The target is a condensation domain-containing protein from Streptomyces, and the sequence used here may be just one domain of it. The binding site is mostly loops, with some helical surface and a little strand. The binder is a nanobody (VHH) of 121 residues. Every structure and effect described here is a prediction, with no binding measurements behind it.

Target sequence: MADPRGGDHQAQARYFAPLAVLDGEVLTGRQEELAQAVLEAVLLAGLRPYNAEAAADGEETGVGLTPSPGNNSALRVVWQQDAAATAHLPTDLCHAQQAAMHQALRTILAAHRFWIEDGPLGEAPLVLGRTRPGP

Starting nanobody: QWQLVESGGGLVQAGGSLRLSCTASGFTVSDNEIAWYRQTAGNEREWVAFIILDGDTDYAKSVKGRFTISRDNAKNTVYLQMNSLKPEDTAVYYCATAEYFPETITSKLYWGQGTPVTVSS

The predicted pose of the binder on its target:
């Protein structure tokens, strides 16, 4: 199937959802639905999903998803920075960039009315679910 | 102070029914999204049902058709009517809500203490 990148963010979210899942993890049906909703919000904000097919060289960066081991309805939303993509940066800068992106993701997802578990602002947000789109 | 208190859990036979209550204080249930979650013995917490401001609802696939979420604004209470109960529904049931802080574009989740439900075969 061709990549549906014609400006339809819902279709793009469906396309990227299996590709954004980190480390070959498998999502439940609930988590798959949540993944598509999260990626649609990410795309609307102008951020790119992580693409595991493009990551073969360790050079990919983007919004990755991983299942929560403590909640089979939840997803951790990670700003994934592959080692080769950041090889030229000091470690402190890589950490600062990731922390900043996690804070941005937390804010973007809260604005879209996703439910996010409390936690340190620089850590990858744990998204528990969503409300229906309202504003 | 926002608080949620669940009640109505207990022991019930498979095929039976139970109604859980979630009574709110510090906020009104009609102005907030309210959800039910459940947590099984394996530390797995899963979403069960959701009611939003306009009264629309949604359910986990495993409970759709058997469970109904509703609210009574006069009592500031959200209910989970659970019918055709199965042993797999055995869990501690929690209600939850989110408070949104528009000035910082942040939110905070509030959870009740939980009410245990045991469905015997």
């Amino acid at each position: 199937m061709a990549d549906p990148r014609g400006g339809d963010h819902q279709a793009q979210a469906r396309y990227f959802a299996p590709l954004a899942v980190l480390d070959g993890e498998v999502l439940t049906g609930r988590q798959e639905e949540l993944a598509q909703a999260v990626l649609e919000a990410v795309l609307l904000a102008g951020l790119r999903p992580y693409n595991a097919e493009a990551a073969a060289d360790g050079e990919e960066t983007g919004v990755g998803l991983t299942p929560s081991p403590g909640n089979n309805s939840a997803l951790r939303v990670v700003w994934q920075q592959d080692a080769a993509a950041t090889a030229h940066l000091p470690t402190d800068l890589c950490h600062a960039q990731q922390a900043a992106m996690h804070q941005a993701l937390r804010t973007i997802l809260a604005a879209h009315r996703f439910w996010i578990e409390d936690g340190p602002l620089g850590e990858a947000p744990l998204v528990l679910g969503r409300t229906r789109p309202g504003p | 102070q926002w608080q949620l208190v669940e009640s109505g859990g207990g022991l019930v036979q498979a095929g039976g029914s139970l109604r859980l209550s979630c009574t709110a204080s510090g906020f009104t249930v009609s102005d907030n999204e309210i959800a039910w979650y459940r947590q099984t013995a394996g530390n797995e917490r899963e979403w069960v049902a959701f009611i939003i401001l306009d009264g629309d609802t949604d359910y986990a696939k495993s409970v759709k058709g058997r469970f109904t979420i509703s609210r009574d604004n006069a009592k500031n209470t959200v209910y989970l009517q659970m019918n055709s109960l199965k042993p797999e529904d055995t869990a501690v049931y929690y209600c939850a809500t989110a408070e949104y802080f528009p000035e910082t574009i942040t939110s905070k989740l509030y959870w009740g203490q939980g009410t245990p439900v045991t469905v015997s075969s």

Residues are numbered sequentially along each chain, so the numbers follow no antibody scheme. In the starting complex, the target's Trp115 is surrounded by the nanobody's Ala35, Tyr37, Ala96, Ala98, Tyr100 and Leu109. CDR1 and CDR2 together meet target Arg113, Thr131 and Arg132, while framework Arg45 pairs its backbone with target Gly70 and Asn72.

Each mutant is made from, and compared with, the best design so far, called the template. All substitutions are in the nanobody.

## Mutant 1: Thr57 to Gln

Thr57, in CDR2, hydrogen bonds through its backbone to target Arg132. With Gln there, the model finds binding about as likely as before, and the template stays. Gln57 has no lasting contact with the target, which suggests that the original bond contributes little.

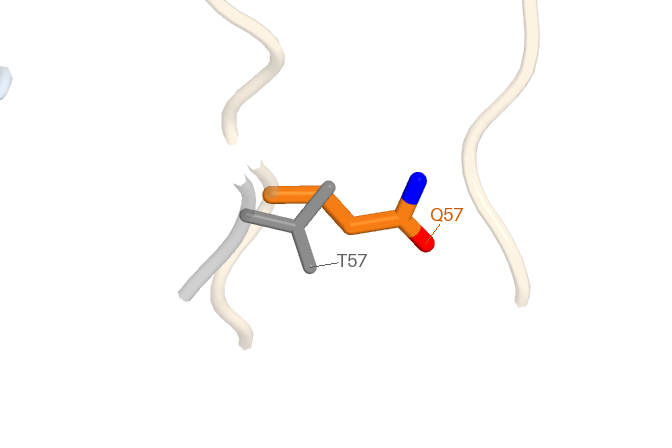
Thr57 to Gln, with the old side chain gray and the new one orange; target residues, blue in these close-ups, are too distant to appear here. Each close-up shows one of several predicted models, with close polar atoms joined by dashes; the text goes by what most predictions agree on, which may be fewer bonds.

## Mutant 2: Ile34 to Asp and Asp56 to Glu

Ile34 in CDR1 only grazes target Trp115, and Asp56 in CDR2 forms a salt bridge with target Arg132. The double mutant is less likely to bind, by the model, and is dropped. It has no reliable placement from which to read contacts. Position 34 usually faces the nanobody's core, where a charge could be costly, but either substitution may be responsible.

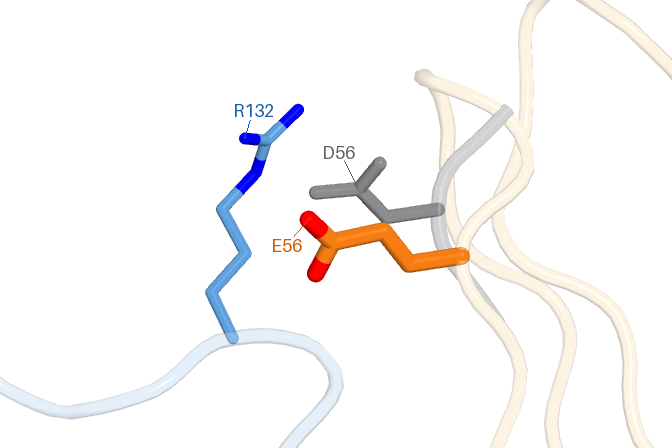
Asp56 to Glu beside target Arg132.

## Mutant 3: Asp31 to Asn and Tyr100 to Leu

Asp31 in CDR1 makes no consistent contact, whereas Tyr100 in CDR3 lies against target Arg113 and hydrogen bonds to target Trp115. Changing both lowers the predicted chance of binding, so neither is kept. The new complex is uncertain. Leu lacks both the ring and the hydroxyl of Tyr, a plausible cost, though this pair does not isolate it.

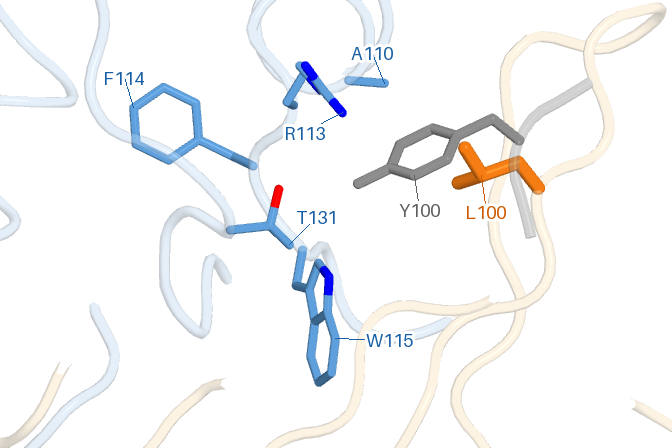
Tyr100 to Leu, with target Arg113, Phe114 and Trp115.

## Mutant 4: Glu33 to Ile

Glu33 in CDR1 makes a salt bridge with target Arg113 and rests against target Thr131. The model rates the Ile mutant far less likely to bind, and Glu stays. No convincing bound arrangement emerges. A branched hydrocarbon probably suits this polar, arginine-rich patch poorly, since it can neither balance a charge nor accept a hydrogen bond.

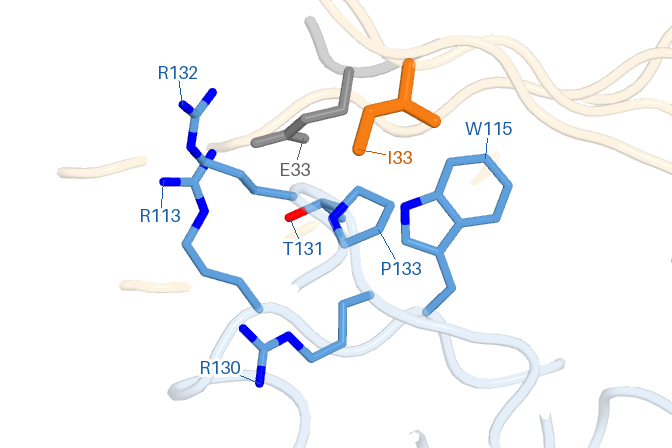
Glu33 to Ile among target Arg113, Trp115, Thr131 and Arg132.

## Mutant 5: Tyr100 to Val

Here Tyr100, the partner of target Arg113 and Trp115, is replaced alone. Binding becomes far less likely in the model, and the template keeps Tyr. The mutant cannot be placed with confidence, but Val is presumably too short to cover the arginine as a ring does, and its side chain makes no hydrogen bonds.

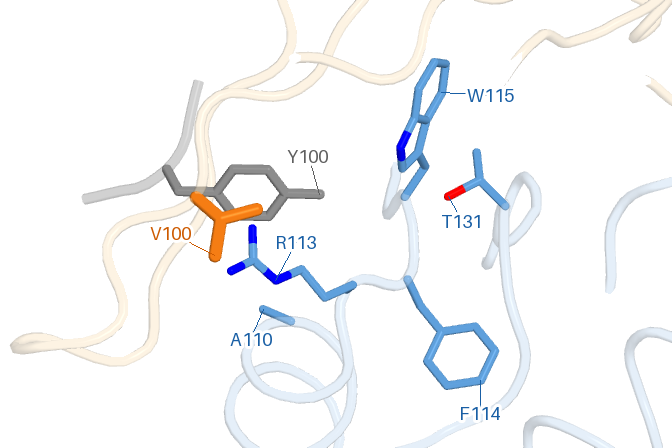
Tyr100 to Val, with target Arg113, Phe114 and Trp115.

## Mutant 6: Glu33 to Asp and Thr97 to Met

This pair shortens the acid that bridges to target Arg113 and enlarges Thr97, a CDR3 residue in marginal contact with target Trp115. By the model, it is far less likely to bind and is set aside. Without a dependable structure, the contacts cannot tell us which substitution does the damage.

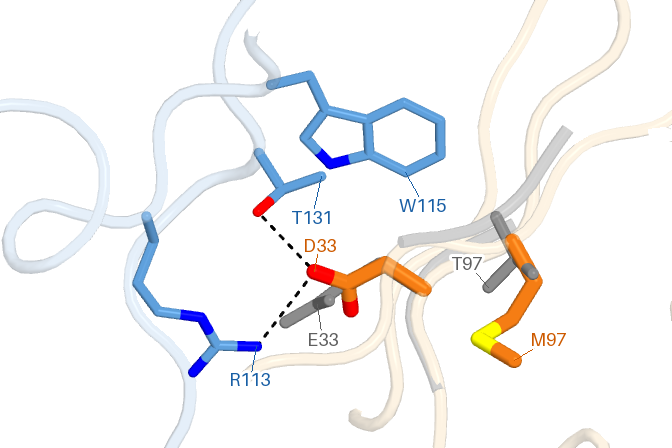
Glu33 to Asp and Thr97 to Met near target Arg113, Trp115 and Thr131.

## Mutant 7: Leu53 to Ile

Leu53 in CDR2 just brushes target Arg113. Swapping it for its isomer leaves the predicted likelihood of binding about the same, and Leu is retained. Ile53 brushes the same arginine, so side chains of similar size and chemistry seem interchangeable at this edge.

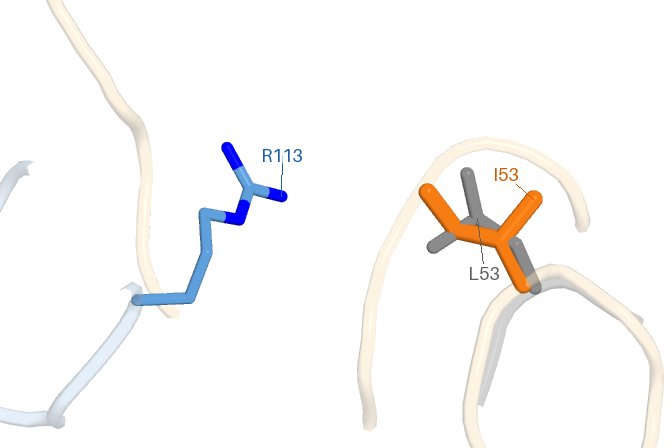
Leu53 to Ile beside target Arg113.

## Mutant 8: Glu33 to Asp

Glu33, which contacts target Arg113 and Thr131, is now shortened with no accompanying change. This mutant is more likely to bind, by the model, and becomes the template.

Asp33 gives up the salt bridge to Arg113 but hydrogen bonds to Thr131 while still resting against it. The shorter, less flexible acid may hold its carboxylate in a better position for the threonine. The result also points to Met97, alone or in combination, as the problem in mutant 6.

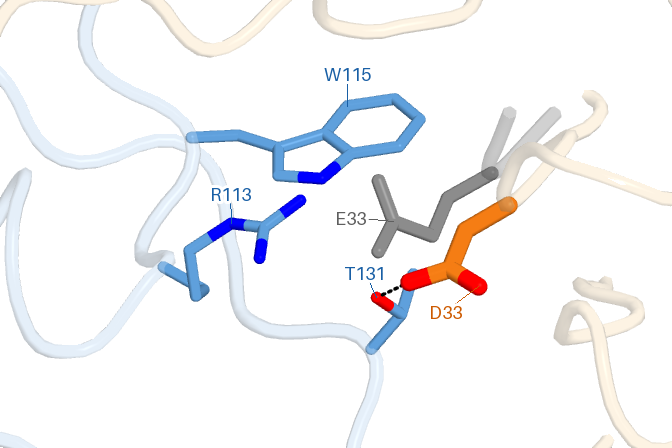
Glu33 to Asp, with target Arg113, Trp115 and Thr131.

## Mutant 9: Thr106 to Met

Thr106 in CDR3 makes glancing contact with target Ala110. With Met, the modelled chance of binding falls, so Thr remains. Met106 finds no stable partner on the target. It may leave hydrophobic surface exposed or alter the loop, but so small a contact change explains little.

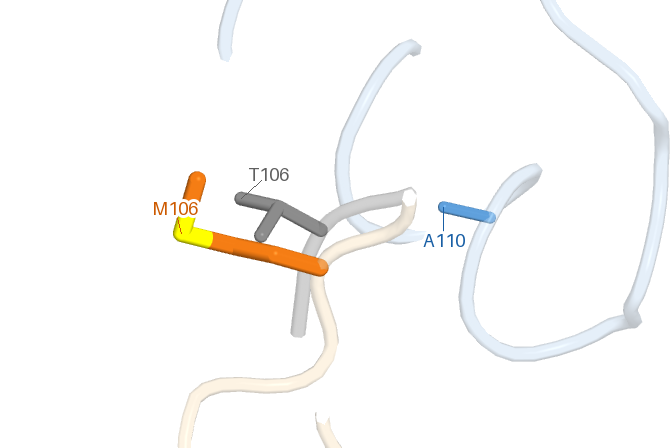
Thr106 to Met beside target Ala110.

## Mutant 10: Ser107 to Met

The next CDR3 residue, Ser107, lightly touches target Ala110, Phe114 and Asp118. The model judges this mutant more likely to bind, and Met107 joins Asp33 in the template.

Met107 settles against target Ala110, Trp115 and Ile116, probably filling hydrophobic space that Ser is too small to occupy. The framework contacts shift too. Nanobody Tyr37 picks up packing with target Trp115 and Leu128, Glu44 trades its contact with target Gly70 for a backbone hydrogen bond to Asn71, and nanobody Arg45 loses its backbone pairing.

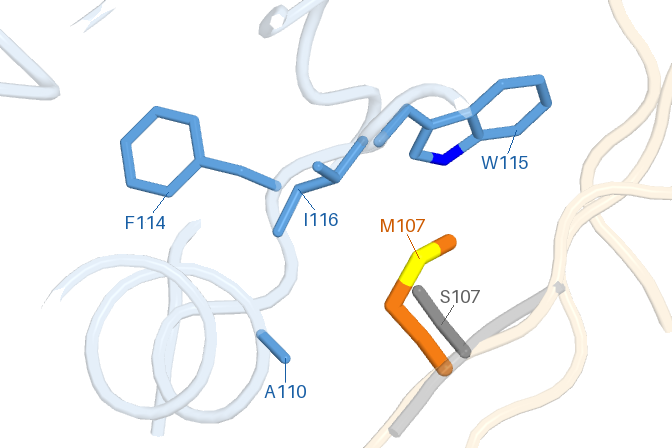
Ser107 to Met among target Ala110, Phe114, Trp115 and Ile116.

## Mutant 11: Asp33 to Tyr

In the current template, Asp33 lies against target Thr131 and Arg132, with a hydrogen bond to the first and a salt bridge to the second. Tyr makes binding far less likely, by the model, and is rejected. No trustworthy complex results. The ring removes the negative charge and may also crowd a space suited to a short acid.

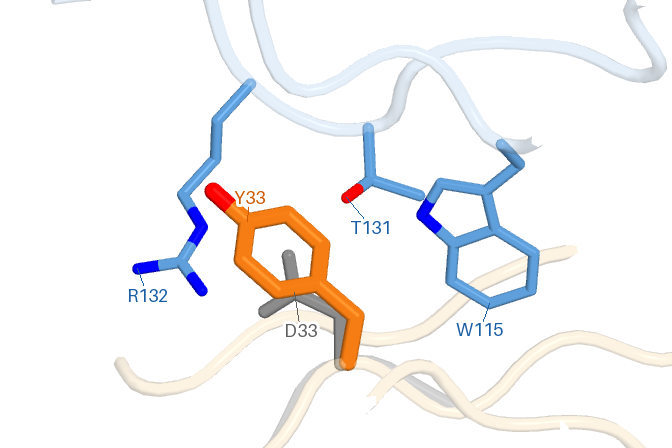
Asp33 to Tyr, laid onto the template's pose, with target Trp115, Thr131 and Arg132.

## Mutant 12: Asp33 to Val

Val is much closer in size to Asp33, the polar partner of target Thr131 and Arg132. The prediction is a mutant far less likely to bind, and Asp stays.

Val33 sits against target Trp115 and Thr131 but makes neither the hydrogen bond nor the salt bridge. Among other shifts, nanobody Tyr37 loses its hold on target Leu128. Taken with Ile and Tyr, this suggests that position 33 needs a carboxylate and that packing alone cannot replace it.

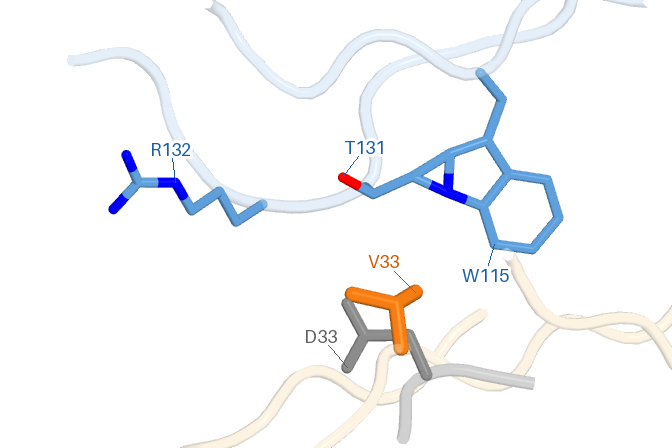
Asp33 to Val, with target Trp115, Thr131 and Arg132.

## Mutant 13: Thr97 to Glu and Thr106 to Val

Both threonines are peripheral, with Thr97 skimming target Trp115 and Thr106 skimming target Ala110. Replacing them sharply reduces the modelled likelihood of binding, and the template is unchanged. The bound geometry is unclear, and such faint contacts do not explain the loss. The threonines might help to shape CDR3.

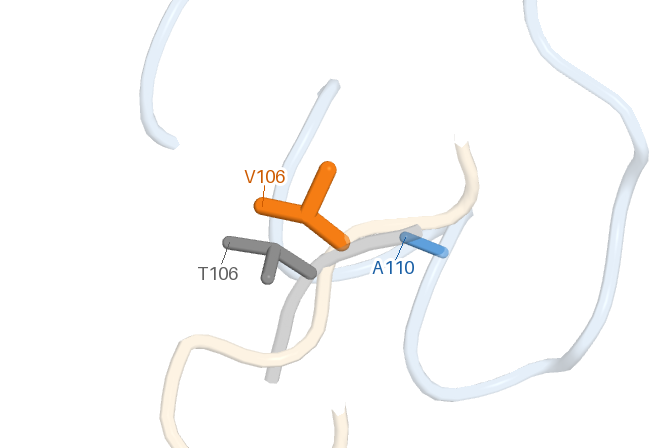
Thr106 to Val beside target Ala110.

## Mutant 14: Asp33 to Val and Leu109 to Tyr

Asp33 engages target Thr131 and Arg132, while Leu109 in CDR3 leans on target Trp115 and Ile116. The model finds this combination far less likely to bind, and it is discarded. It yields no reliable contacts. Val33 is already very costly alone, so little can be concluded about Tyr109.

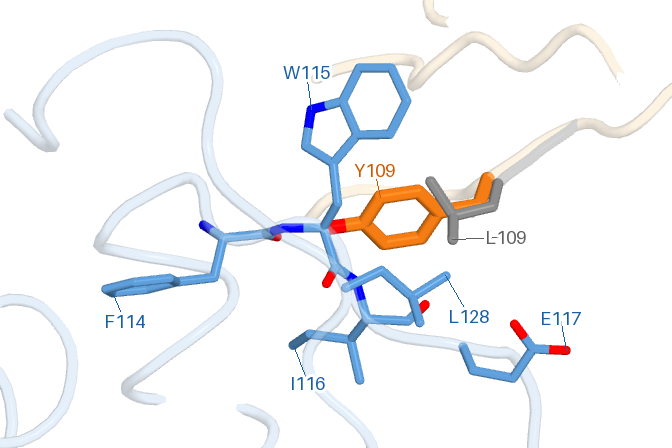
Leu109 to Tyr, laid onto the template's pose, near target Trp115, Ile116 and Leu128.

## Mutant 15: Thr106 to Lys and Leu109 to Phe

Thr106 sits at the fringe of target Ala110, and Leu109 against target Trp115 and Ile116. Together, Lys and Phe leave the nanobody far less likely to bind in the model, so neither is carried forward. The complex is too uncertain to interpret. Phe may be too bulky, or Lys unwelcome near an arginine-rich site, or both.

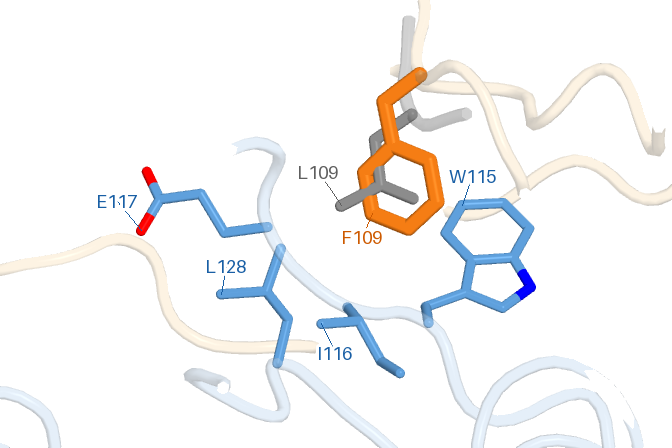
Leu109 to Phe, with target Trp115, Ile116, Glu117 and Leu128.

## Mutant 16: Phe50 to Leu

Phe50 in CDR2 presses against target Thr131. Binding is predicted to be less likely with Leu, and Phe is kept. Leu50 still reaches Thr131, but nanobody Tyr37 loses its packing and hydrogen bond with target Leu128, and Glu44 loses its bond to target Asn71. The broader ring may help to seat this whole face of the nanobody.

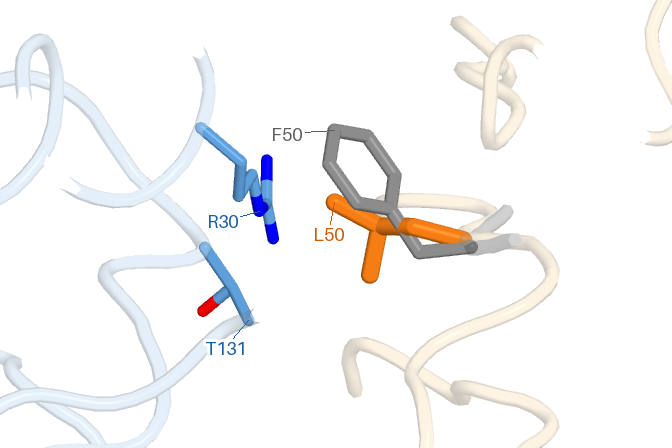
Phe50 to Leu, with target Arg30 and Thr131.

## Mutant 17: Ile52 to Asn and Leu53 to Thr

In the template's CDR2, Ile52 rests on target Thr131, and Leu53 only just reaches target Arg132. By the model, the double mutant is more likely to bind, and it takes over as the template.

Asn52 hydrogen bonds to the backbone of Thr131, and Thr53 to Arg132. Small polar side chains probably suit this loop because they satisfy groups that hydrocarbons can only cover, although neither substitution can be credited alone. The gain comes despite nanobody Tyr37 losing its packing against target Trp115 and Leu128, and Glu44 its bond to target Asn71.

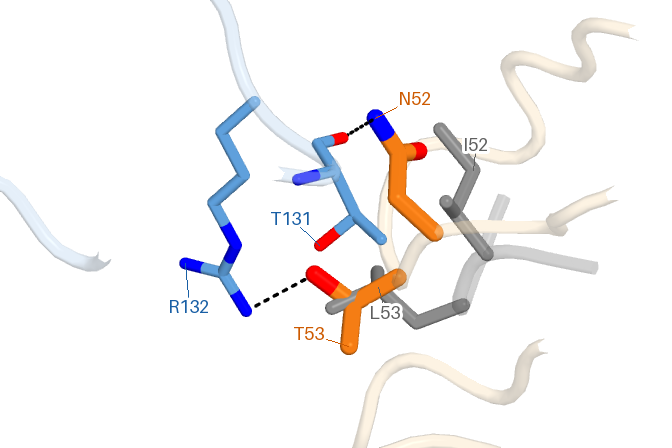
Ile52 to Asn and Leu53 to Thr beside target Thr131 and Arg132.

## Mutant 18: Ala35 to Gln and Leu109 to Val

Ala35 in CDR1 and Leu109 in CDR3 both contact target Trp115, and Leu109 also meets target Ile116. The modelled likelihood of binding rises, and both substitutions are kept.

Gln35 spans target Trp115 and Thr131, while Val109 lies against target Trp115 and Leu128. Nanobody Met107 shifts from target Trp115 to Arg113, and Tyr100 loses hydrogen bonds to the target backbone at Arg113 and Phe114. Enlarging one side chain while trimming another may improve the fit around the tryptophan, but their separate effects are unknown.

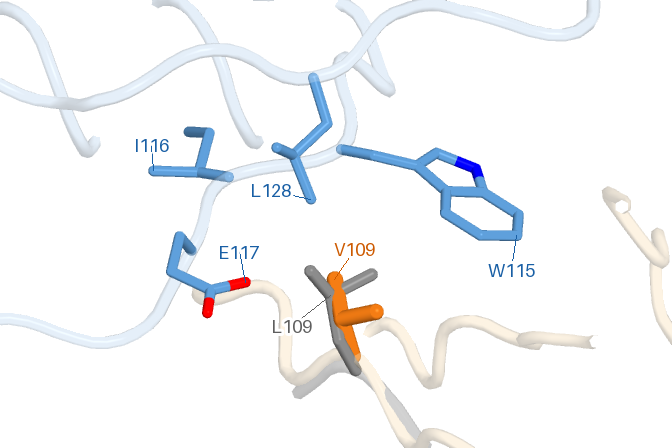
Leu109 to Val, with target Trp115, Ile116, Glu117 and Leu128.

## What this target wants from a binder

The best design overall is mutant 18, which differs from the start by Asp33, Gln35, Asn52, Thr53, Met107 and Val109. By the model, it is far more likely to bind than the starting nanobody, and its interface is predicted with confidence.

Final nanobody: QWQLVESGGGLVQAGGSLRLSCTASGFTVSDNDIQWYRQTAGNEREWVAFINTDGDTDYAKSVKGRFTISRDNAKNTVYLQMNSLKPEDTAVYYCATAEYFPETITMKVYWGQGTPVTVSS

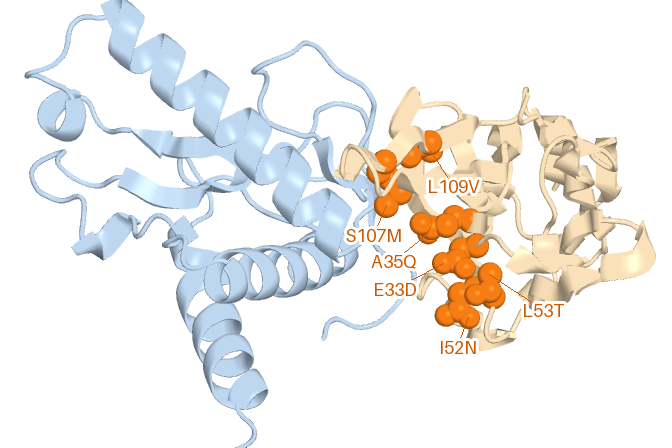
The final complex, with the target pale blue, the nanobody pale orange and the side chains that differ from the start as orange spheres.

Opposite target Thr131 and Arg132, the predictions favor short polar side chains. The clearest preference is for an acid at nanobody position 33, with Asp ahead of Glu. Asn52 and Thr53 are favored as a pair, Asp54 adds a salt bridge to Arg132 in the final complex, and Phe50 is preferred to Leu for packing against Thr131.

Around target Arg113 and Trp115, the predictions favor closely fitted packing from the nanobody's aromatic Tyr100, its long, flexible Met107, and Gln35 together with Val109. In the framework, Tyr37 bonds to the backbone of target Leu128, and Glu44 through Trp47 line the target loop from Gly70 to Ser73, though no mutant tests these positions.

The models argue against hydrophobic or aromatic residues at position 33, Val at 100 and Met at 106. Asp at 34, replacements for Thr97 and aromatic rings at 109 also call for caution, though they appear only in double mutants, where an unfavorable partner can hide a useful substitution.